# Fitting an antibody to a winged helix-turn-helix regulator

The surface this antibody covers combines a helix bearing aromatic and positively charged side chains with neighboring strands and their connecting loop. It belongs to a winged helix-turn-helix transcriptional regulator from the TACK group of archaea.

Target: MVKLNKTDEKIVNTLKEAKKALTLQELADLTGEPSKKIFRSLRKLFENEIVSTQARKYSLLFEDLKAIKTKLASKGEEPDV

Starting antibody Fv: VH: QVQLVQSGAEVKKPGSSVKVSCKASGGTVDDFAISWVRQAPGQGLEWMGWILLIVKKTNYAQKFQGRVIITADESSNTAYMELNSLKSEDTAVYYCAKGPSKQDVDVSLLGMSRLEIWGQGTMVTVSS VL: DIVLTQTPLSLPVSLGDQASISCRSSQSVLKSDGITELHWYLQKPGQSPKLLIYKVSNRFSGVPDRFSGSGSGTDFTLKISRVEAEDLGVYFCSQSELKTRFTFGAGTKLELK

Predicted starting complex, target first:
């Protein structure tokens, strides 16, 4: 089961509050996290279908953190490859 | 401004291994993917694999799976490609090449985008 | 794997000619996000390949505007409006995709008549 770390949750909450797509640098500035950590988290969130990307901006595919945790719990219950 | 400088030419016997180095300057090796591409004499380009050190991930072409090992060392700013069980058909020039920096592409594309800067190439000759 | 077929394999020219090189893929290289990772490289004699065009039509830094790329789906073209001596060499198209590994076309040799 994929678990969100603190950086992942900061990114999700920041994207929810912004109500628009943000760049990697905007997320780094708003979260106070180094860009390297933001990159790792964004790639993880993208690979798990939590965020989408267009033109180096990132947005949520879900309404909030609660919805995301629900998806991740069901994904760990054997989604098809 | 990034430059990639590779180790010198090698002559190897069949069944042995080779390890080619690729030292980066003007940038750090964890900021972009490093790909390895080879070119046999008079032939085209063949992608072997890449390393994306920032996420500690490698990706190998199926043809080389099990024979190639791509690594990188952040402290020396150097990537390496090791090819095992060498055969005469492995005689080629081996290139390292960098993809875009992590700030210049979507997170999904780092490692899967254009090869912006190439090393000078390393000739590896496999002969009896 | 996606196969890239370049035509012609050899393109003899005079300096000042227009040149056109084709790259055809065995399946669409358009990703679900609308991005097409189709690139062009030039390998001059005795040198490493150098990036010319990325994502179909974008010139890389330092590449003259006489180079242009176009195409979509499976059919892509590199054009040189006025061939100069420094343009001679072998041109490769390449593609990359999230699930598919990098592949290259066989190359097109641009050479003097």
């Amino acid at each position: 089961m994929v678990k969100l770390n603190k950086t992942d949750e900061k990114i999700v909450n920041t994207l929810k509050e912004a109500k628009k797509a943000l760049t990697l640098q905007e997320l780094a500035d708003l979260t106070g996290e180094p860009s390297k950590k933001i990159f790792r988290s964004l790639r993880k969130l993208f690979e798990n279908e939590i965020v989408s990307t267009q033109a180096r901006k990132y947005s949520l595919l879900f309404e909030d953190l609660k919805a995301i945790k629900t998806k991740l719990a069901s994904k760990g219950e054997e989604p098809d490859v | 401004q990034v430059q990639l400088v590779q180790s010198g030419a090698e002559v190897k016997k069949p069944g042995s291994s080779v390890k080619v180095s690729c030292k980066a300057s003007g940038g750090t090796v964890d900021d972009f993917a490093i790909s390895w591409v080879r070119q046999a004499p008079g032939q085209g380009l063949e992608w072997m694999g890449w390393i994306l050190l920032i996420v500690k991930k490698t990706n190998y072409a199926q043809k080389f799976q099990g024979r190639v090992i791509i690594t990188a060392d952040e402290s020396s700013n150097t990537a390496y490609m090791e090819l095992n069980s060498l055969k005469s058909e492995d005689t080629a020039v081996y290139y390292c090449a960098k993809g875009p920096s992590k700030q210049d592409v979507d997170v999904s594309l780092l490692g899967m985008s254009r090869l912006e800067i190439w090393g000078q190439g390393t000739m590896v000759t496999v002969s009896s | 794997d996606i196969v890239l077929t370049q035509t012609p394999l050899s393109l003899p020219v005079s300096l000042g000619d227009q040149a056109s090189i084709s790259c055809r893929s065995s399946q669409s290289v358009l990703k679900s996000d609308g991005i097409t990772e189709l690139h062009w490289y030039l390998q001059k004699p005795g040198q490493s390949p150098k990036l010319l065009i990325y994502k179909v039509s974008n010139r890389f830094s330092g590449v003259p505007d006489r180079f242009s790329g176009s195409g979509s789906g499976t059919d892509f073209t590199l054009k040189i409006s006025r061939v100069e001596a420094e343009d001679l060499g072998v041109y490769f198209c390449s593609q990359s995709e999230l699930k598919t590994r990098f592949t290259f076309g066989a190359g097109t040799k641009l050479e003097l008549k």

H: and L: mark the antibody's heavy and light chains, each numbered sequentially, and residues without a prefix belong to the target. Every structure and every change in binding here is predicted, not measured.

## Mutant 1

Problem: What follows from changing H:leucine 52 to arginine, H:glutamine 103 to threonine and H:aspartate 106 to glutamate? H:Leu52 grazes Arg43, the H:Gln103 backbone hydrogen-bonds to Arg56, and H:Asp106 bonds to Thr53 and the Arg56 backbone.

Solution: The calculation disfavors the mutant and cannot place it reliably. An arginine near Arg43 may be repelled.

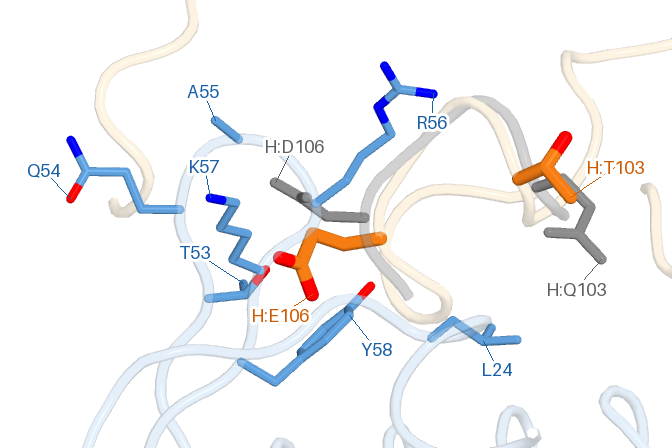
H:aspartate 106 to glutamate and H:glutamine 103 to threonine, overlaid on the earlier pose, with old side chains gray, new ones orange and target residues, including Thr53 and Arg56, blue. Dashes in these pictures mark polar contacts in a single prediction; only those that persist from model to model count as bonds in the text.

## Mutant 2

Problem: H:Ile54 rests on Lys36 and Phe39, H:Leu52 and H:Lys57 lie near Arg43, and H:Ser108 meets Phe46. What about H:leucine 52 to lysine, H:isoleucine 54 to leucine, H:lysine 57 to leucine and H:serine 108 to aspartate?

Solution: This set is disfavored, with no dependable binding geometry. Aspartate may sit poorly against aromatic Phe46.

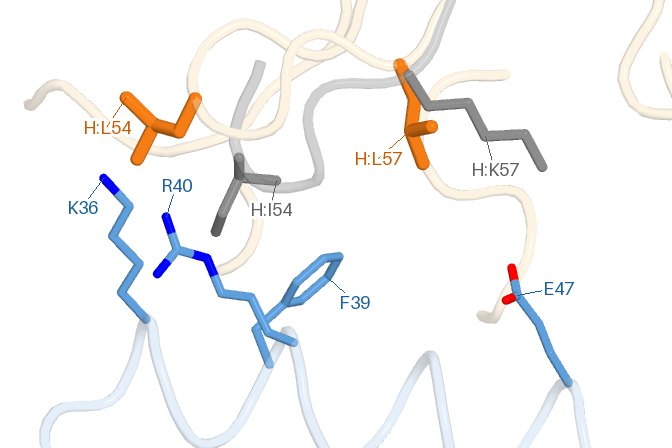
H:isoleucine 54 to leucine and H:lysine 57 to leucine, overlaid on the earlier pose beside Lys36, Phe39 and Glu47.

## Mutant 3

Problem: Suppose we change H:valine 55 to proline, H:lysine 102 to valine, H:valine 107 to aspartate and H:serine 108 to threonine. The first three touch Phe39 and the last Phe46, with H:Val107 also reaching Leu42, Arg43 and Tyr58. What happens?

Solution: The mutant is disfavored, and its placement is uncertain. Burying a charge at H:107 is a plausible cost.

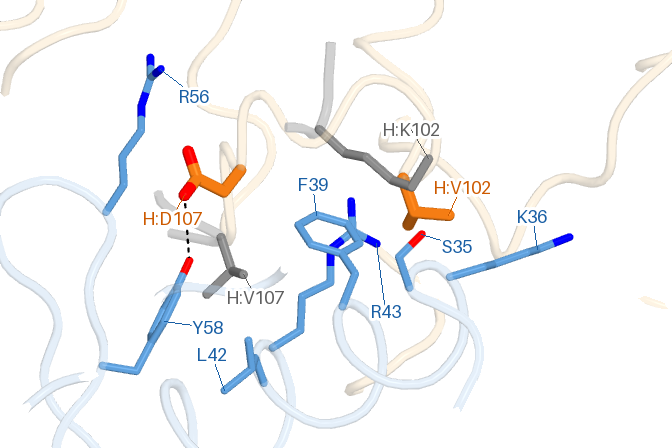
H:valine 107 to aspartate and H:lysine 102 to valine, with Phe39, Leu42 and Tyr58.

## Mutant 4

Problem: H:Asp30 pairs with Lys36, H:Leu52 brushes Arg43, and H:Ile54 and H:Leu110 lean on Phe39. How do H:aspartate 30 to glutamate, H:leucine 52 to phenylalanine, H:isoleucine 54 to proline and H:leucine 110 to tyrosine fare?

Solution: The calculation disfavors them, finding no convincing complex. Proline might distort the H:54 backbone, which bonds to Arg40.

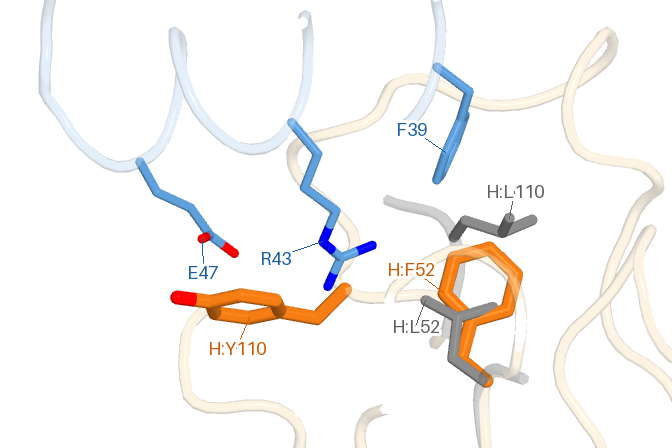
H:leucine 110 to tyrosine and H:leucine 52 to phenylalanine, overlaid on the earlier pose near Phe39 and Arg43.

## Mutant 5

Problem: What comes of H:valine 105 to glutamate with H:leucine 110 to glutamate? H:Val105 skims Arg56 and Tyr58, while H:Leu110 touches Phe39 and bonds through its backbone to Arg43.

Solution: The pair is disfavored and has no trustworthy pose. Nearby arginines apparently do not compensate for replacing nonpolar side chains with acids.

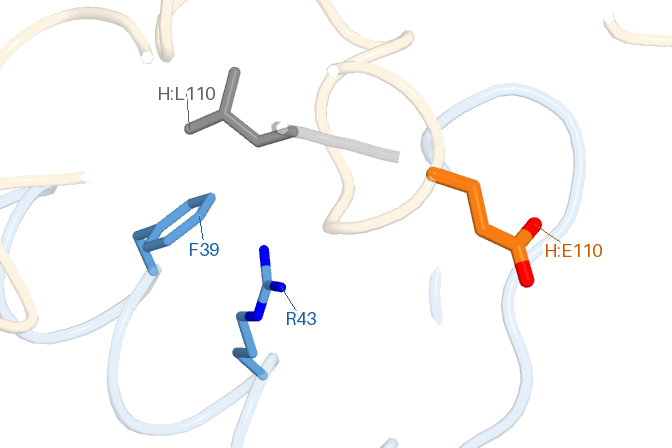
H:leucine 110 to glutamate, overlaid on the earlier pose with Phe39 and Arg43.

## Mutant 6

Problem: H:Ile54, H:Lys102 and H:Val107 surround Phe39, and H:Val105 grazes Arg56. What if we change H:isoleucine 54 to arginine, H:lysine 102 to glutamine, H:valine 105 to isoleucine and H:valine 107 to phenylalanine?

Solution: Disfavored by the calculation, this mutant cannot be positioned with confidence. Phenylalanine may crowd the valine's niche, and Lys36 may repel the arginine.

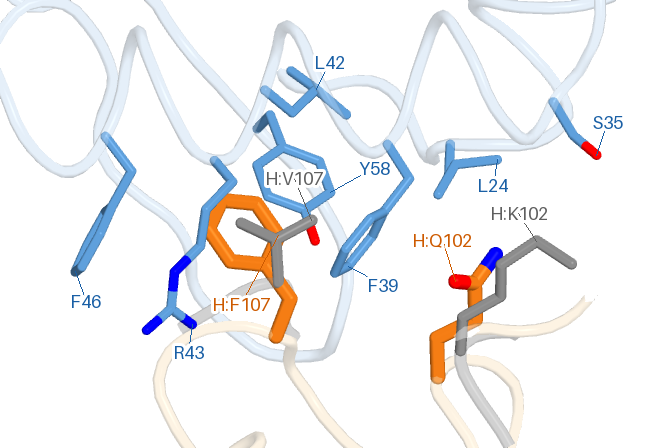
H:valine 107 to phenylalanine and H:lysine 102 to glutamine, with Phe39, Leu42 and Phe46.

## Mutant 7

Problem: Take H:aspartate 30 to lysine, H:leucine 52 to phenylalanine, H:isoleucine 54 to proline and H:aspartate 106 to tyrosine. The originals meet Lys36, Arg43 (faintly), Phe39 and Thr53, respectively. Which way does it go?

Solution: The combination is disfavored, leaving the complex unresolved. Charge reversal at H:30 probably turns a salt bridge into repulsion.

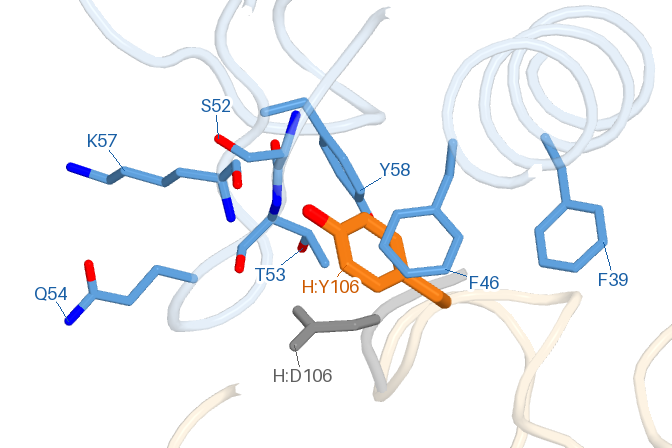
H:aspartate 106 to tyrosine, overlaid on the earlier pose near Thr53, Gln54 and Tyr58.

## Mutant 8

Problem: What about H:aspartate 30 to histidine, H:aspartate 106 to asparagine, H:serine 108 to glycine and H:leucine 110 to valine? Their present partners include Lys36, Thr53, Phe46 and Phe39, in that order.

Solution: The calculation disfavors this set and gives no reliable arrangement. Removing acids opposite a basic surface may contribute.

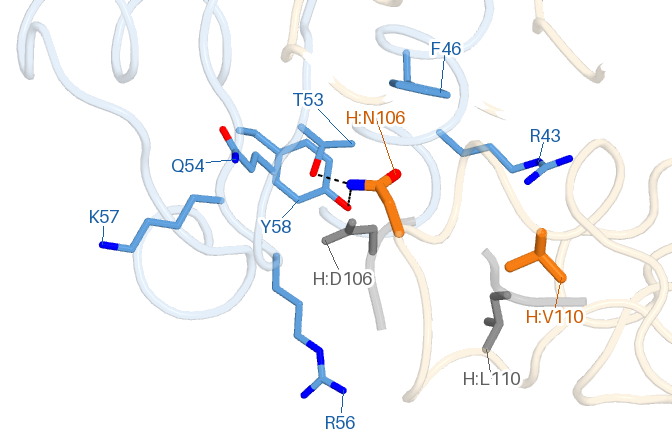
H:aspartate 106 to asparagine and H:leucine 110 to valine, with Arg43, Thr53 and Arg56.

## Mutant 9

Problem: H:Val107 nestles among Phe39, Leu42, Arg43 and Tyr58, and H:Ser108 lies against Phe46. How does the site take H:valine 107 to glutamate with H:serine 108 to arginine?

Solution: The mutant is disfavored, without a credible pose. Charged groups likely suit this largely nonpolar patch poorly.

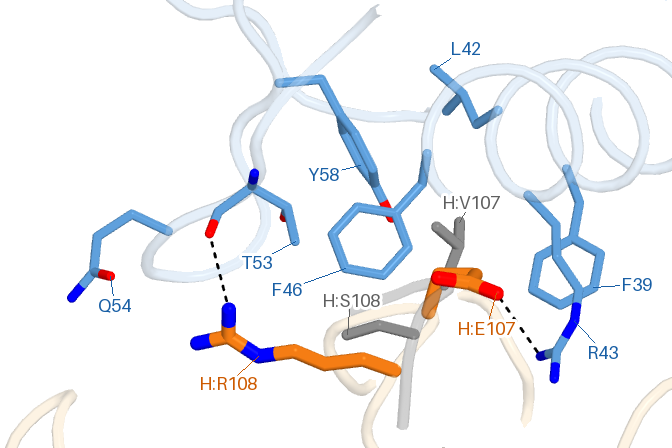
H:valine 107 to glutamate and H:serine 108 to arginine, with Phe39, Phe46 and Tyr58.

## Mutant 10

Problem: H:Val105 lightly touches Arg56 and Tyr58, and H:Leu110 contacts Phe39 and Arg43. What do H:valine 105 to isoleucine and H:leucine 110 to arginine do?

Solution: They are disfavored, so the start remains the running best. No clear pose emerges, but repulsion from Arg43 is a possible cause.

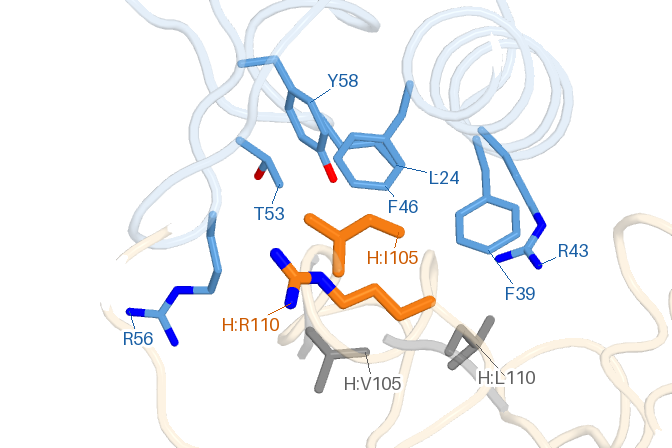
H:valine 105 to isoleucine and H:leucine 110 to arginine, with Phe39, Arg43 and Arg56.

## Mutant 11

Problem: H:Lys102 lies against Phe39, and the H:Gln103 backbone bonds to Arg56. What follows from H:lysine 102 to phenylalanine with H:glutamine 103 to glutamate?

Solution: The calculation strongly favors this mutant, which becomes the running best. H:Phe102 covers Ser35, Lys36 and Phe39, while H:Glu103 keeps the backbone bond. Elsewhere, salt bridges join H:Asp31 to Lys36 and H:Lys57 to Glu47, and H:Val107 reaches Phe46.

The ring probably packs more broadly than lysine, and a more negative loop should suit this basic surface. Neither substitution is tested alone, so the gain belongs to the pair.

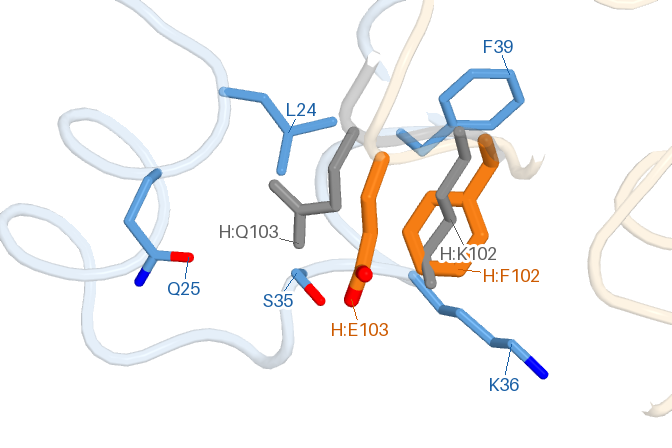
H:lysine 102 to phenylalanine and H:glutamine 103 to glutamate, with Ser35, Lys36 and Phe39.

## Mutant 12

Problem: H:Val107 now touches Phe39, Leu42, Arg43, Phe46 and Tyr58, whereas L:Ile35 has no lasting contact. What about H:valine 107 to alanine with L:isoleucine 35 to valine?

Solution: The pair is disfavored and dropped. Alanine keeps the backbone bonds to Arg43 and Tyr58 but loses Phe46, and H:Val55 loses Arg40. The smaller side chain seems to underfill its niche.

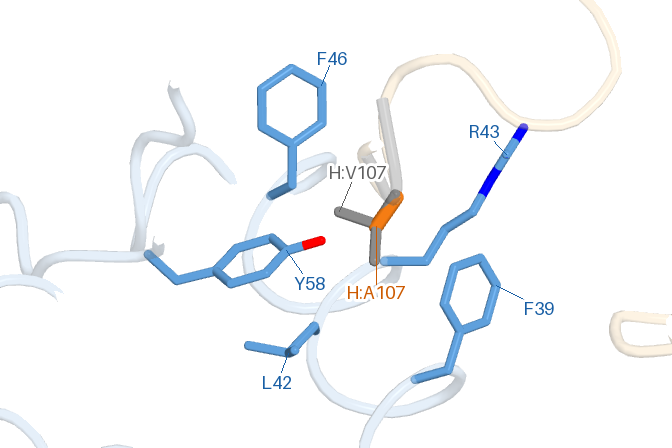
H:valine 107 to alanine, with Phe39, Leu42, Arg43, Phe46 and Tyr58.

## Mutant 13

Problem: Consider H:phenylalanine 32 to tyrosine, H:lysine 57 to aspartate, H:leucine 110 to proline and H:methionine 112 to serine. H:Lys57 pairs with Glu47 and H:Leu110 touches Phe39, while the others lack stable contacts. What is the result?

Solution: The set is favored by the calculation and becomes the running best. H:Asp57 forms a salt bridge with Arg43, against which H:Pro110 also rests. H:Glu103 gains Leu24, H:Asp104 pairs with Arg56 and H:Val105 meets Phe39, although L:Asp33 loses a backbone bond to Gln54. Engaging Arg43 may help, as may stiffening the loop with proline.

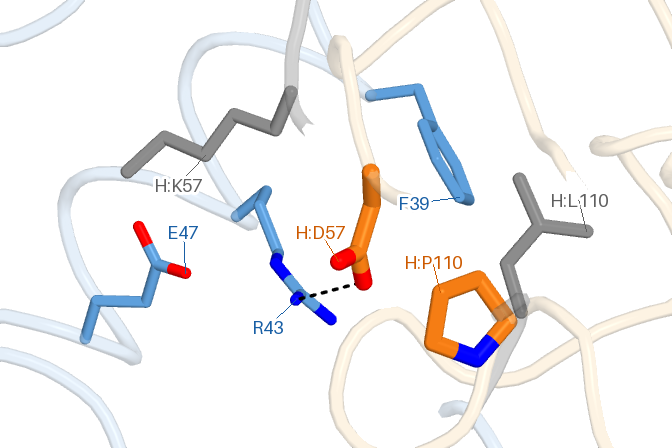
H:leucine 110 to proline and H:lysine 57 to aspartate, with Phe39, Arg43 and Glu47.

## Mutant 14

Problem: How do H:lysine 56 to aspartate, H:aspartate 104 to glutamate and L:phenylalanine 102 to tyrosine fare? Only H:Asp104 has a persistent contact, its salt bridge with Arg56.

Solution: The calculation favors them, and all three enter the running best. Yet H:Glu104 merely grazes Arg56 and the others gain no steady partner, so contacts do not explain the result. Added negative charge might act at a distance.

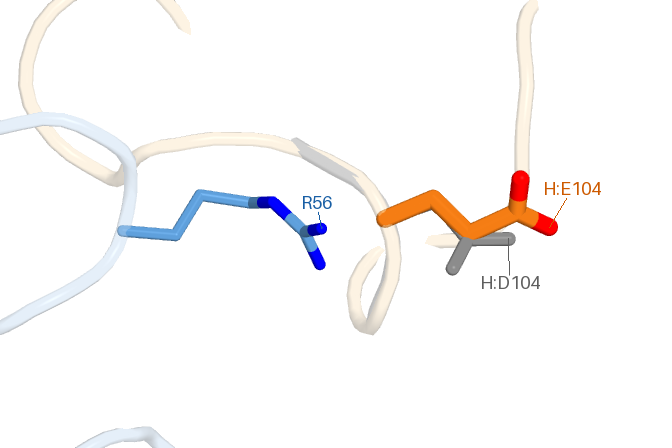
H:aspartate 104 to glutamate, with Arg56.

## Mutant 15

Problem: H:Gly99 has no regular contact, H:Glu104 brushes Arg56, and H:Val105 touches Phe39. What comes of H:glycine 99 to alanine, H:glutamate 104 to aspartate and H:valine 105 to isoleucine?

Solution: This mutant is strongly disfavored, and the running best stands. H:Asp104 makes a backbone bond to Arg56 and H:Ile105 keeps Phe39, but H:Glu103 loses Leu24. These shifts hardly explain so large a drop; added bulk may strain the loop.

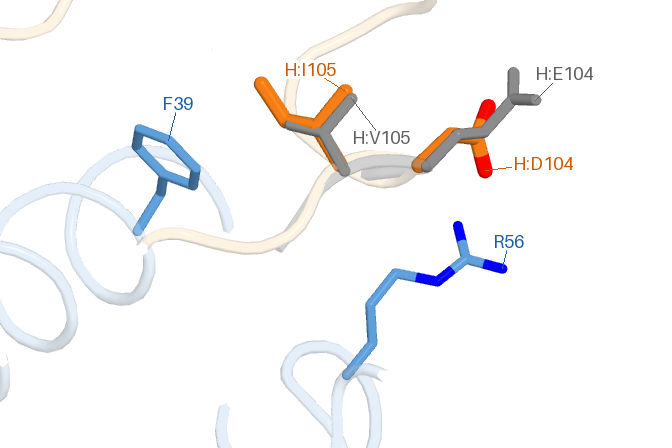
H:valine 105 to isoleucine and H:glutamate 104 to aspartate, with Phe39 and Arg56.

## What the target wants

The overall best is mutant 14, which also carries the substitutions of mutants 11 and 13. The calculation strongly favors it over the start and models its interface with confidence.

Final design: VH: QVQLVQSGAEVKKPGSSVKVSCKASGGTVDDYAISWVRQAPGQGLEWMGWILLIVDDTNYAQKFQGRVIITADESSNTAYMELNSLKSEDTAVYYCAKGPSFEEVDVSLPGSSRLEIWGQGTMVTVSS VL: DIVLTQTPLSLPVSLGDQASISCRSSQSVLKSDGITELHWYLQKPGQSPKLLIYKVSNRFSGVPDRFSGSGSGTDFTLKISRVEAEDLGVYFCSQSELKTRYTFGAGTKLELK

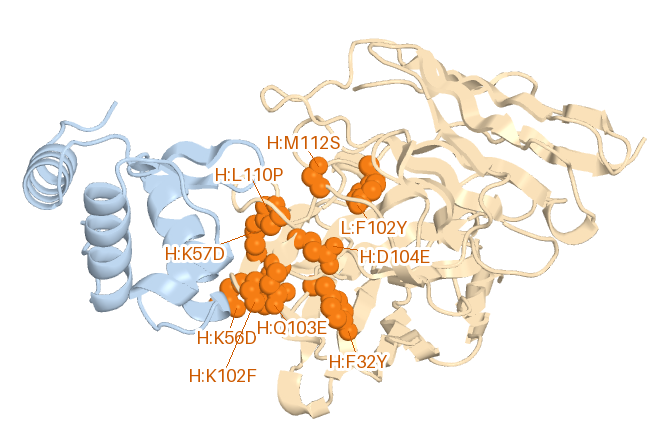
The final complex, with the target pale blue, the antibody pale orange and side chains that differ from the start as orange spheres.

The predictions favor a nonpolar center built around Phe39, with an aromatic ring at H:102 and aliphatic side chains at H:54, H:55, H:105 and H:107. Valine appears to fit H:107 well, since mutants carrying smaller, larger or acidic residues there are all disfavored. Nearby, compact H:Ser108 and H:Pro110 cover Phe46 and Arg43.

Around that center, the predictions favor acids: H:Asp30 facing Lys36 and Arg40, H:Asp31 facing Lys36, H:Asp57 facing Arg43, and H:Asp106 hydrogen-bonding to Thr53. H:Glu103 adds contact with Leu24 and a backbone bond to Arg56.

Because every mutant combines substitutions, rules for single positions remain inferences. With that caution, the predictions argue against charges at H:107, H:108 or H:110, prolines at H:54 or H:55, and new positive groups opposite the target's lysine and arginines.